The target was the enamine deaminase RidA from Actinomycetes.

Target sequence: MSTGVRLVRNHELSQTVQYAYASVADVPVRAIWAAGACPLDAEGKTVAVGDIAGQTHRTMQNLVAALESAGASLTDVTKTTVYVASSHQSDLVEAWEVYREYMGAHDVPSTLLGVAALGYDDQLVEVEAVAVITGENTGPASS

Starting minibinder sequence: NLPYTLEEVIEIVKESFAENPKFKPMLIRMFKRLFRILDKKEKSKGKKRKKYKEHALYSAPVMIKQLRNFAAEKPEYAKDAKRLIKIIKELTA

Predicted complex (target, then binder):
């Protein structure tokens, strides 16, 4: 998490959740809205068809790559939304567990939703992120 | 057949990284998931077995990266991180 961005906790809210209740940037930021990452290969085809965990891995890898192109990493993310094309909570949990592996200790505010369908053929998972960069890193990448 | 039990790994995690409120529960969840994957792999055949083997191989480098991040936060975590990284590599070899 960049200096000047803080995760908000509240002792009167559940302590069992795997996310902060808010993130707050107290300083000027360069803001990044990443498109929802999808589990697509370079040719735009869905990989790991029928496999929630496999698709979540590819989705997170694609999210990392998109953030890197914008000069950011997962540690600059301040909010996520995880979409799963399923009505079964076990599928949502499976995607969530893989997503959490990538985020690690970075437990930003997050929403986990089951949805009827996602936009690409055979797509089961999508992850949308907002990131911010503060301080010395608010301008274009040097070198 | 596995070189460690889940209980052994949980105990190692509990003894590691001092009292960090996020590291231990997070690592325990990750190892619990890894062991579930490996158990499902052993109980499966054909395409299911291949799928669970792939899940373990996808998760291992991600888990290792998280341990490297912990080591980067405080030098005193490096020994514990290296120990757990070795365990992950042995479990998924």
């Amino acid at each position: 998490m960049s200096t000047g961005v803080r995760l908000v906790r509240n002792h009167e809210l559940s302590q069992t959740v795997q996310y902060a209740y808010a993130s707050v940037a107290d300083v000027p930021v360069r803001a990044i809205w990443a498109a929802g990452a999808c589990p697509l290969d370079a040719e735009g085809k869905t990989v790991a068809v029928g496999d929630i965990a496999g698709q979540t891995h590819r989705t997170m890898q694609n999210l990392v790559a998109a953030l890197e192109s914008a000069g950011a990493s997962l540690t600059d993310v301040t909010k996520t939304t995880v979409y799963v094309a399923s009505s079964h909570q076990s599928d949502l949990v499976e995607a969530w567990e893989v997503y959490r592996e990538y985020m690690g200790a970075h437990d930003v505010p997050s929403t986990l939703l089951g949805v009827a369908a996602l936009g690409y053929d055979d797509q089961l998972v999508e992850v949308e992120a907002v990131a911010v960069i503060t301080g010395e890193n608010t301008g274009p990448a040097s070198s | 057949n596995l070189p460690y039990t889940l209980e052994e790994v949980i105990e190692i995690v509990k003894e590691s990284f001092a009292e960090n409120p996020k590291f231990k529960p997070m690592l325990i969840r990750m190892f619990k998931r890894l062991f579930r994957i490996l158990d499902k792999k052993e109980k499966s055949k054909g395409k299911k077995r291949k799928k669970y083997k792939e899940h373990a191989l996808y998760s291992a480098p991600v888990m290792i990266k998280q341990l490297r991040n912990f080591a980067a936060e405080k030098p005193e975590y490096a020994k514990d991180a290296k120990r757990l990284i070795k365990i992950i590599k042995e479990l998924t070899a």

All structures and effects on binding described here were computed, not measured.

## Mutant 1: Q66H+K82E

In the starting binder, Q66 hydrogen-bonded to the backbone of target E101 and Y102 and lay against G104, while K82 had no stable partner. The pair of substitutions was expected to enhance affinity and became the running best. H66 kept the same contacts. Elsewhere, binder R29 left target Q18 and bonded to the G104 backbone, binder F23 left target A105, and binder R33 lost its salt bridge to target E97. These shifts did not clearly explain the gain.

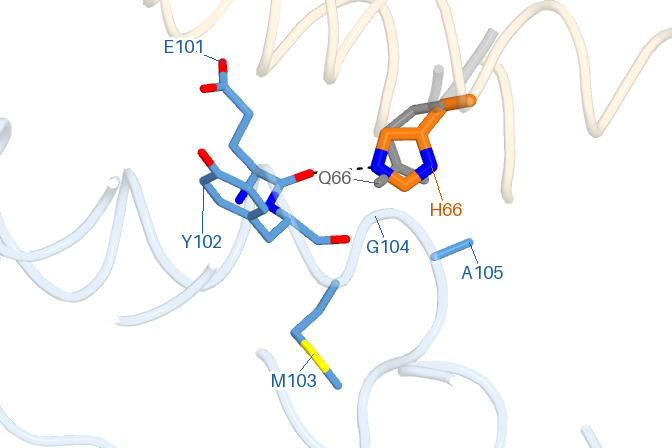
Q66H is shown with the old side chain gray, the new one orange, and target E101, Y102 and G104 blue. Each close-up shows one of several predicted models, with close polar atoms joined by dashes; the text goes by what most predictions agree on, which may be fewer bonds.

## Mutant 2: R36H+K51R

Binder R36 formed a salt bridge with target E97, and binder K51 rested against target D51. Replacing both was expected to reduce affinity relative to the running best. R51 added a salt bridge to D51, but H36 made no lasting contact, suggesting that the new charge pair could not repay the lost one.

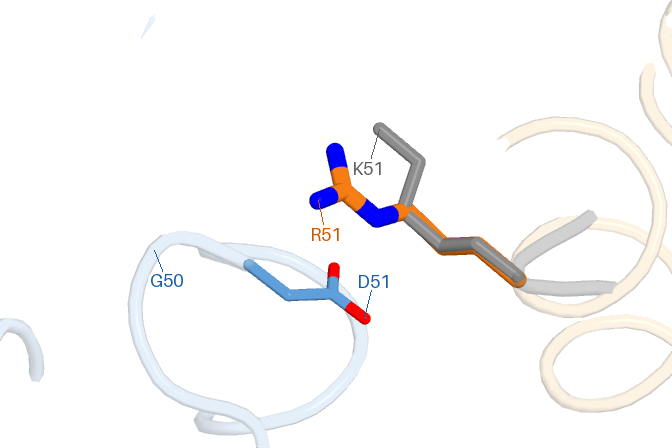
K51R is shown beside target G50 and D51.

## Mutant 3: R33I+Y58L

Binder R33 lay across target E97 and V98 and formed a salt bridge with E101, while binder Y58 leaned on target H57. Reduced affinity was expected. The binder docked differently, with I33 against target E101 and Y102, and L58 against target V47 and G54. Losing the salt bridge may have allowed the move.

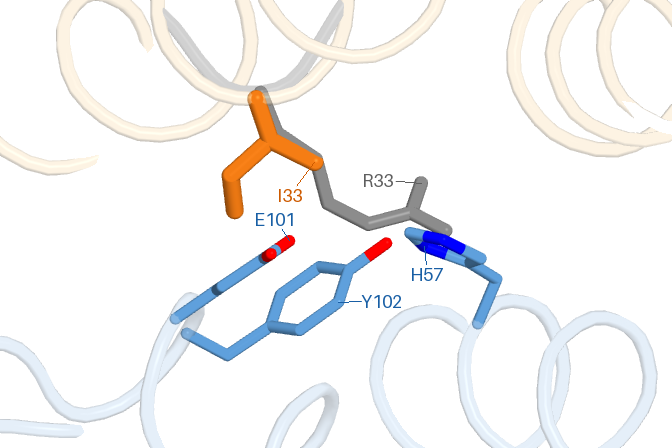
R33I appears near target H57, E101 and Y102, with the old binder laid onto the new pose.

## Mutant 4: R33L+Y58R

This mutant also replaced binder R33 and Y58, the partners of target E101 and H57 respectively. It was expected to reduce affinity. R58 stayed against H57 and gained a salt bridge to target D51. L33 touched target E97 and E101 but could not pair with their charges, a likely source of the loss.

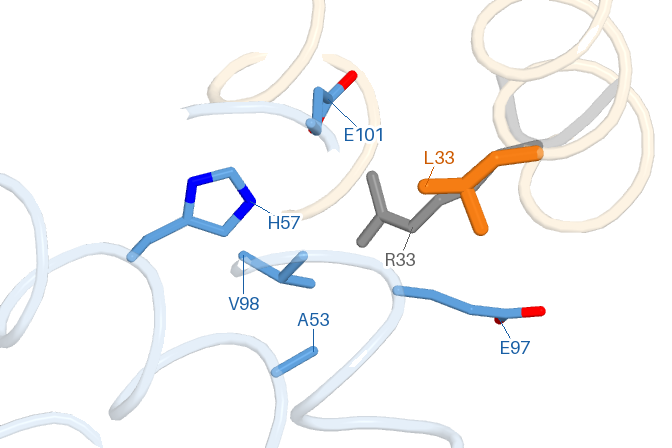
R33L is drawn with target E97, V98 and E101.

## Mutant 5: Y58Q

Here binder Y58, which rested on target H57, was changed alone. Affinity was expected to stay about the same, and the running best was retained. Q58 still met H57, and binder K22 gained a salt bridge to target D107. The aromatic ring appeared dispensable.

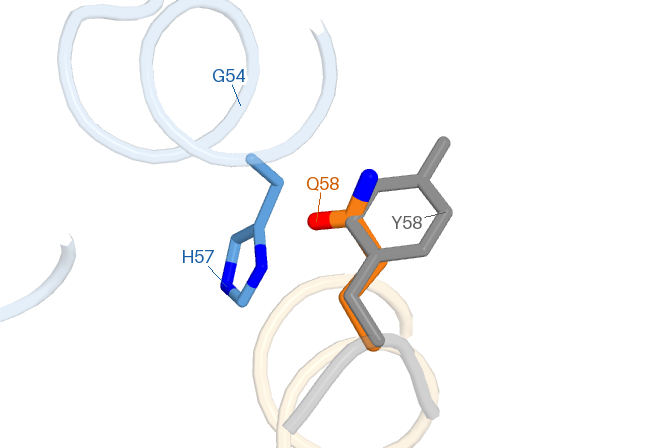
Y58Q is shown next to target G54 and H57.

## Mutant 6: K22I+H55A

Binder K22 touched target A105, while binder H55 hydrogen-bonded to target D51 and nestled against D51 and A53. A large reduction in affinity was expected. No reliable bound structure emerged, so new contacts could not be assigned. Alanine's inability to make the histidine's hydrogen bond was a plausible cause, though K22I may have contributed.

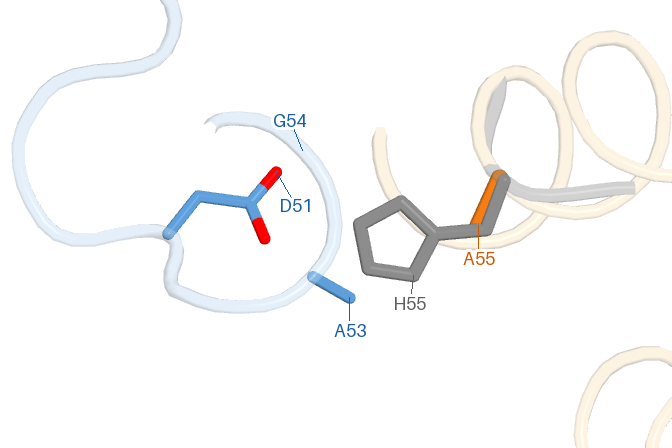
H55A appears near target D51, A53 and G54, with the mutant laid onto the earlier pose.

## Mutant 7: Y58D+V62I

On the binder's third helix, Y58 contacted target H57 and V62 contacted target E101 and Y102. Together the substitutions were expected to reduce affinity greatly. The binder could not be placed with confidence. An aspartate facing this acidic surface may have been repelled, but its effect was not separated from the added bulk of I62.

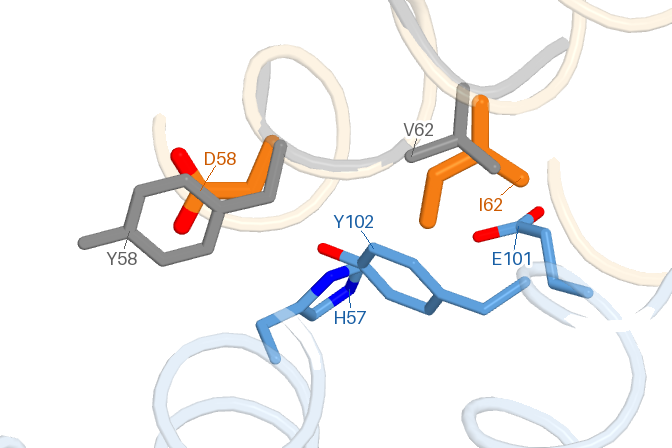
Y58D+V62I is overlaid on the earlier pose beside target H57, E101 and Y102.

## Mutant 8: K22V+M63Y

Binder K22 lay against target A105, and binder M63 only grazed target E101. The expected result was sharply reduced affinity. V22 scarcely reached A105, whereas Y63 pressed against E101 and hydrogen-bonded to it. Binder R33 gained a salt bridge to target E97 and closer contact with E101, while binder H55 lost its packing against target D51. The tyrosine may have disturbed the fit, but the contacts did not explain so large a loss.

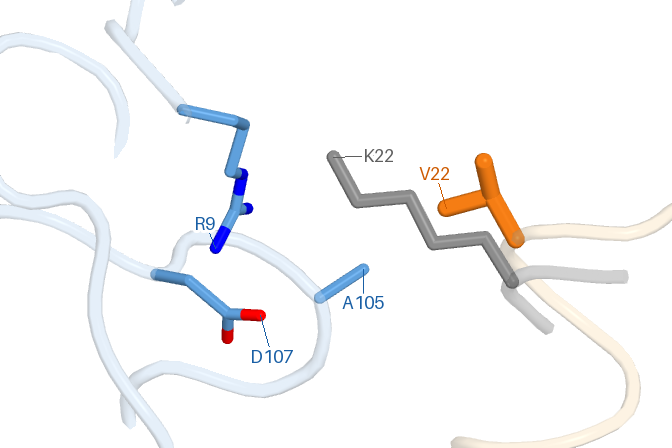
K22V is shown with target R9, A105 and D107.

## Mutant 9: R33V+Y58E

In the running best, R33 paired with target E101 and Y58 sat against target H57. This combination was expected to reduce affinity severely. The binder adopted another pose, with V33 against target E101 and Y102 and E58 lacking a stable partner. Removing a positive charge while adding a negative one probably suited the acidic site poorly.

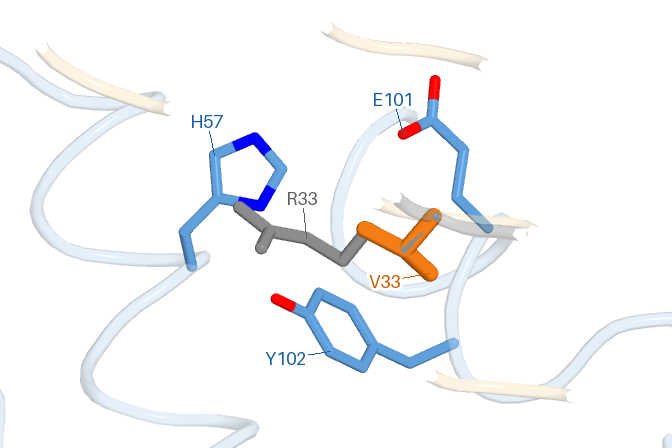
R33V appears with target H57, E101 and Y102, the old binder being laid onto the new pose.

## Mutant 10: R33L

Binder R33, which spanned target E97, V98 and E101, was now replaced alone. Greatly reduced affinity was expected. L33 touched only E97, suggesting that arginine's reach and charge mattered. The milder loss in mutant 4 implied that Y58R had partly compensated there, perhaps through its salt bridge to target D51.

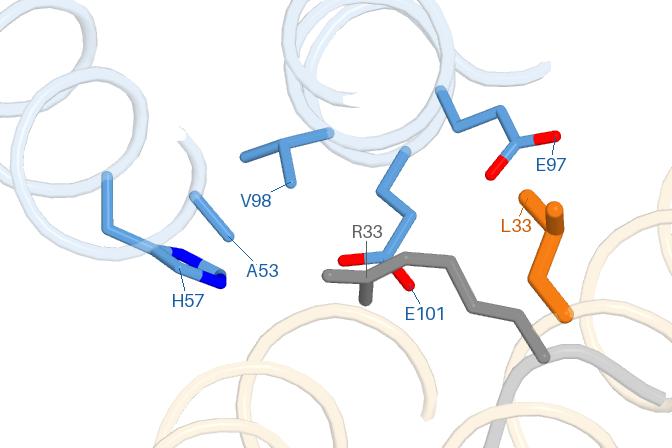
R33L is shown facing target E97, V98 and E101.

## Mutant 11: K51R+H66R

Binder K51 touched target D51, while binder H66 bonded to the backbone of target E101 and Y102 and lay against G104. The two arginines were expected to reduce affinity substantially. No dependable pose was obtained. A long arginine may have fitted poorly against the end of the target helix, although K51R could not be cleared of blame.

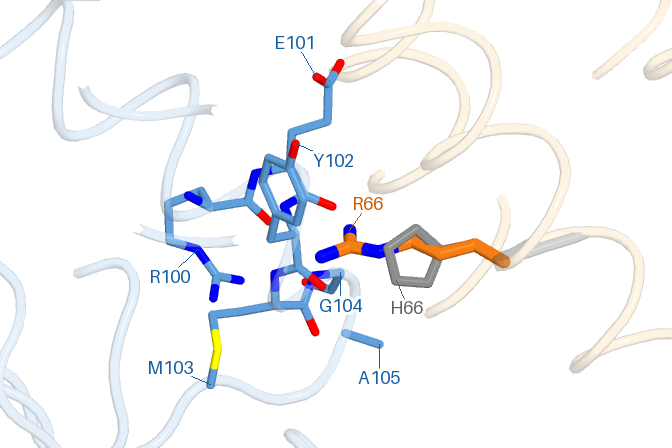
H66R is overlaid on the earlier pose beside target residues R100 to A105.

## Mutant 12: E11K+S59L

Binder E11 had no regular contact, whereas binder S59 hydrogen-bonded to target E101. A steep reduction in affinity was expected. K11 remained unengaged, and L59 touched E101 without bonding to it. Binder R33 engaged target E97 and E101 more fully, but binder V62 lost contact with target E101, as did binder H66 with target G104. Leucine's bulk may have pushed the third helix away.

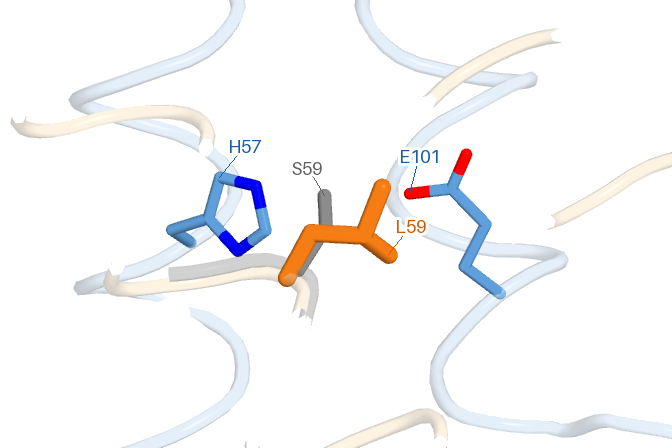
S59L is drawn beside target H57 and E101.

## Mutant 13: P25D+M30L

On the binder's second helix, P25 had no steady partner and M30 only brushed target E101. This mutant was expected to enhance affinity, and both substitutions joined the running best. L30 settled against E101, while D25 stayed out of contact. Closer packing, a helix steadied by removing proline, or both could have been responsible.

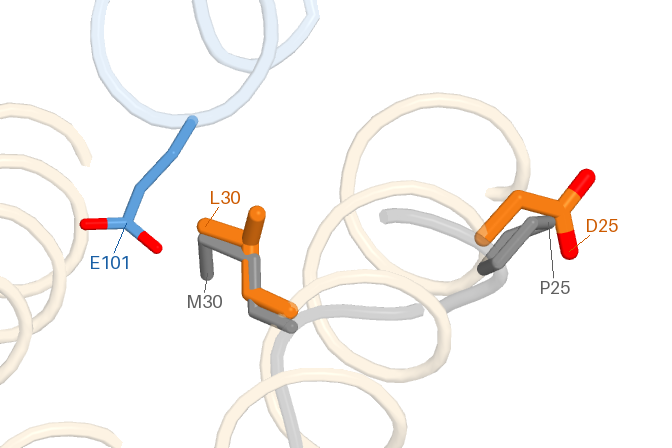
P25D+M30L is shown with target E101.

## Mutant 14: L30S+V62I

Binder L30 and V62 both touched target E101, and V62 also met target Y102. Changing them was expected to reduce affinity. I62 kept both partners, but S30 lost contact and binder R29 no longer rested on target R100. Serine was probably too short to fill the leucine's space, though I62 may also have carried a cost.

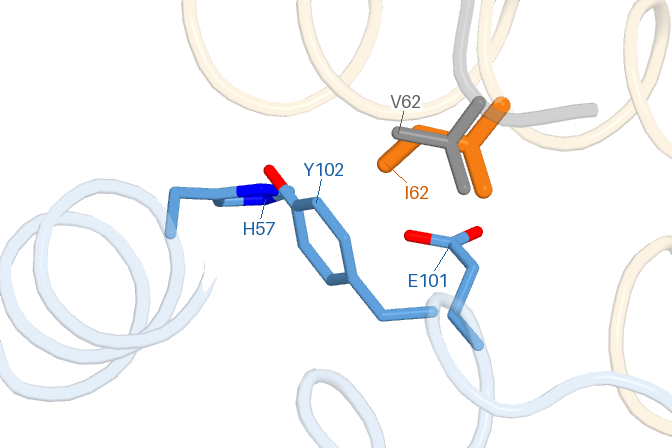
V62I appears beside target H57, E101 and Y102.

## Mutant 15: K51A+H55Y

Binder K51 and H55 both contacted target D51, with H55 supplying a hydrogen bond and also touching target A53. The expectation was reduced affinity. Y55 reproduced the histidine's contacts, but A51 fell out of contact. The loss may have reflected the missing lysine beside an acidic loop residue, or tyrosine's larger ring.

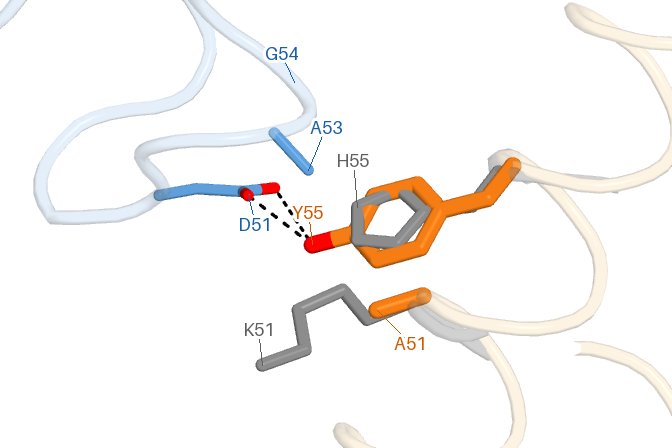
K51A+H55Y is drawn with target D51, A53 and G54.

## Mutant 16: K22Q

In the running best, K22 now sat near the like charge of target R9. Glutamine was expected to leave affinity essentially unchanged and was not carried forward. Q22 made only glancing contact with target A105, and any repulsion it relieved was apparently minor.

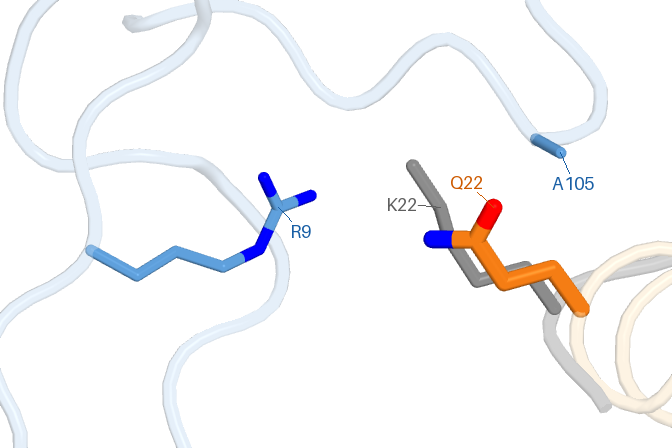
K22Q is shown near target R9 and A105.

## Mutant 17: Y58L

Binder Y58 still lay against target H57. Leucine in its place was expected to enhance affinity and entered the running best. L58 kept the H57 contact, and binder K22 no longer sat near target R9. A compact nonpolar side chain may have fitted better than tyrosine or glutamine, which pointed to R33I as the likelier liability in mutant 3.

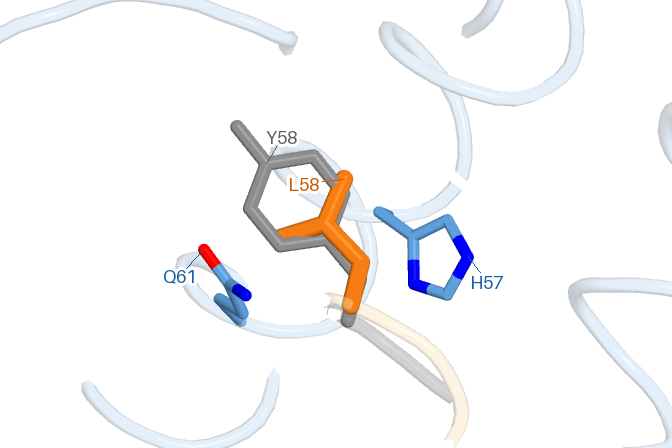
Y58L appears next to target H57 and Q61.

## Mutant 18: R33L

In the updated running best, R33 still lay along target E97 and V98 and paired with E101. Its replacement was expected to reduce affinity drastically. No trustworthy pose was found. As in mutant 10, leucine apparently could not stand in for the long, charged side chain.

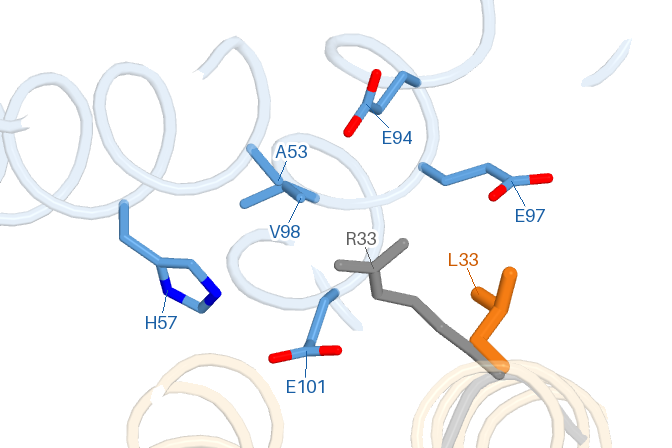
R33L is overlaid on the earlier pose near target E97, V98 and E101.

## Mutant 19: S59N

Binder S59 donated a hydrogen bond to target E101. With asparagine there, reduced affinity was expected. N59 bonded to both target H57 and E101, and binder K22 moved back near target R9. The contacts alone did not explain the loss, but together with S59L it suggested limited room at this position.

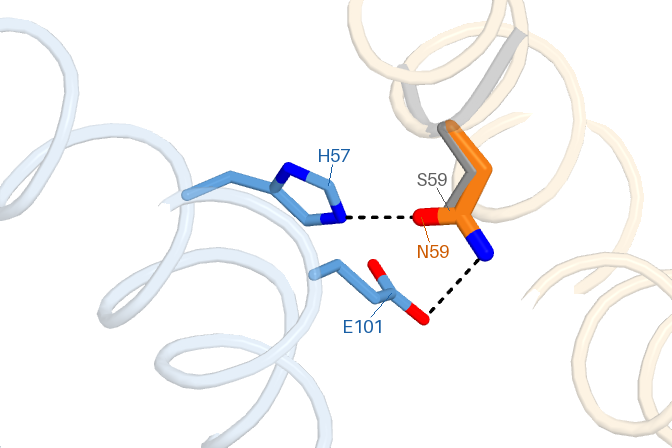
S59N is shown with target H57 and E101.

## The final design

The best design overall was mutant 17, which carried P25D+M30L+Y58L+Q66H+K82E. Together these substitutions were expected to enhance affinity greatly over the start, and the interface was predicted with confidence.

Final sequence: NLPYTLEEVIEIVKESFAENPKFKDMLIRLFKRLFRILDKKEKSKGKKRKKYKEHALLSAPVMIKHLRNFAAEKPEYAKDAERLIKIIKELTA

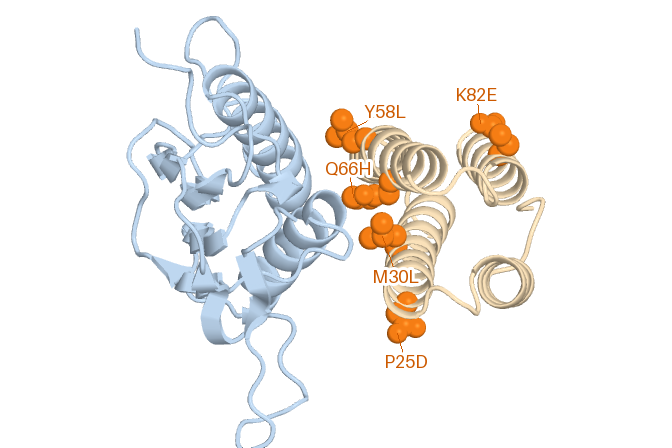
The final complex is shown with the target pale blue, the binder pale orange, and side chains that differ from the start as orange spheres.

The predictions favored a binder that met this acidic surface with positive charges and surrounded target E101 with closely fitting side chains. Binder R33, paired with E101, had the clearest support. Around the same glutamate, the preferred binder residues were a small hydrogen-bond donor, S59, and the nonpolar L30 and V62, while leucine was favored at binder position 58 against target H57.

Evidence from paired substitutions, and therefore less certain, supported L30 and V62, binder R36 opposite target E97, binder K51 and H55 at target D51, and binder H66 bonding to the backbone at the end of the target helix. The changes to avoid in the binder, according to the predictions, were nonpolar residues at position 33, larger side chains at 59, and probably acidic residues at 58 or very short ones at 30 and 55.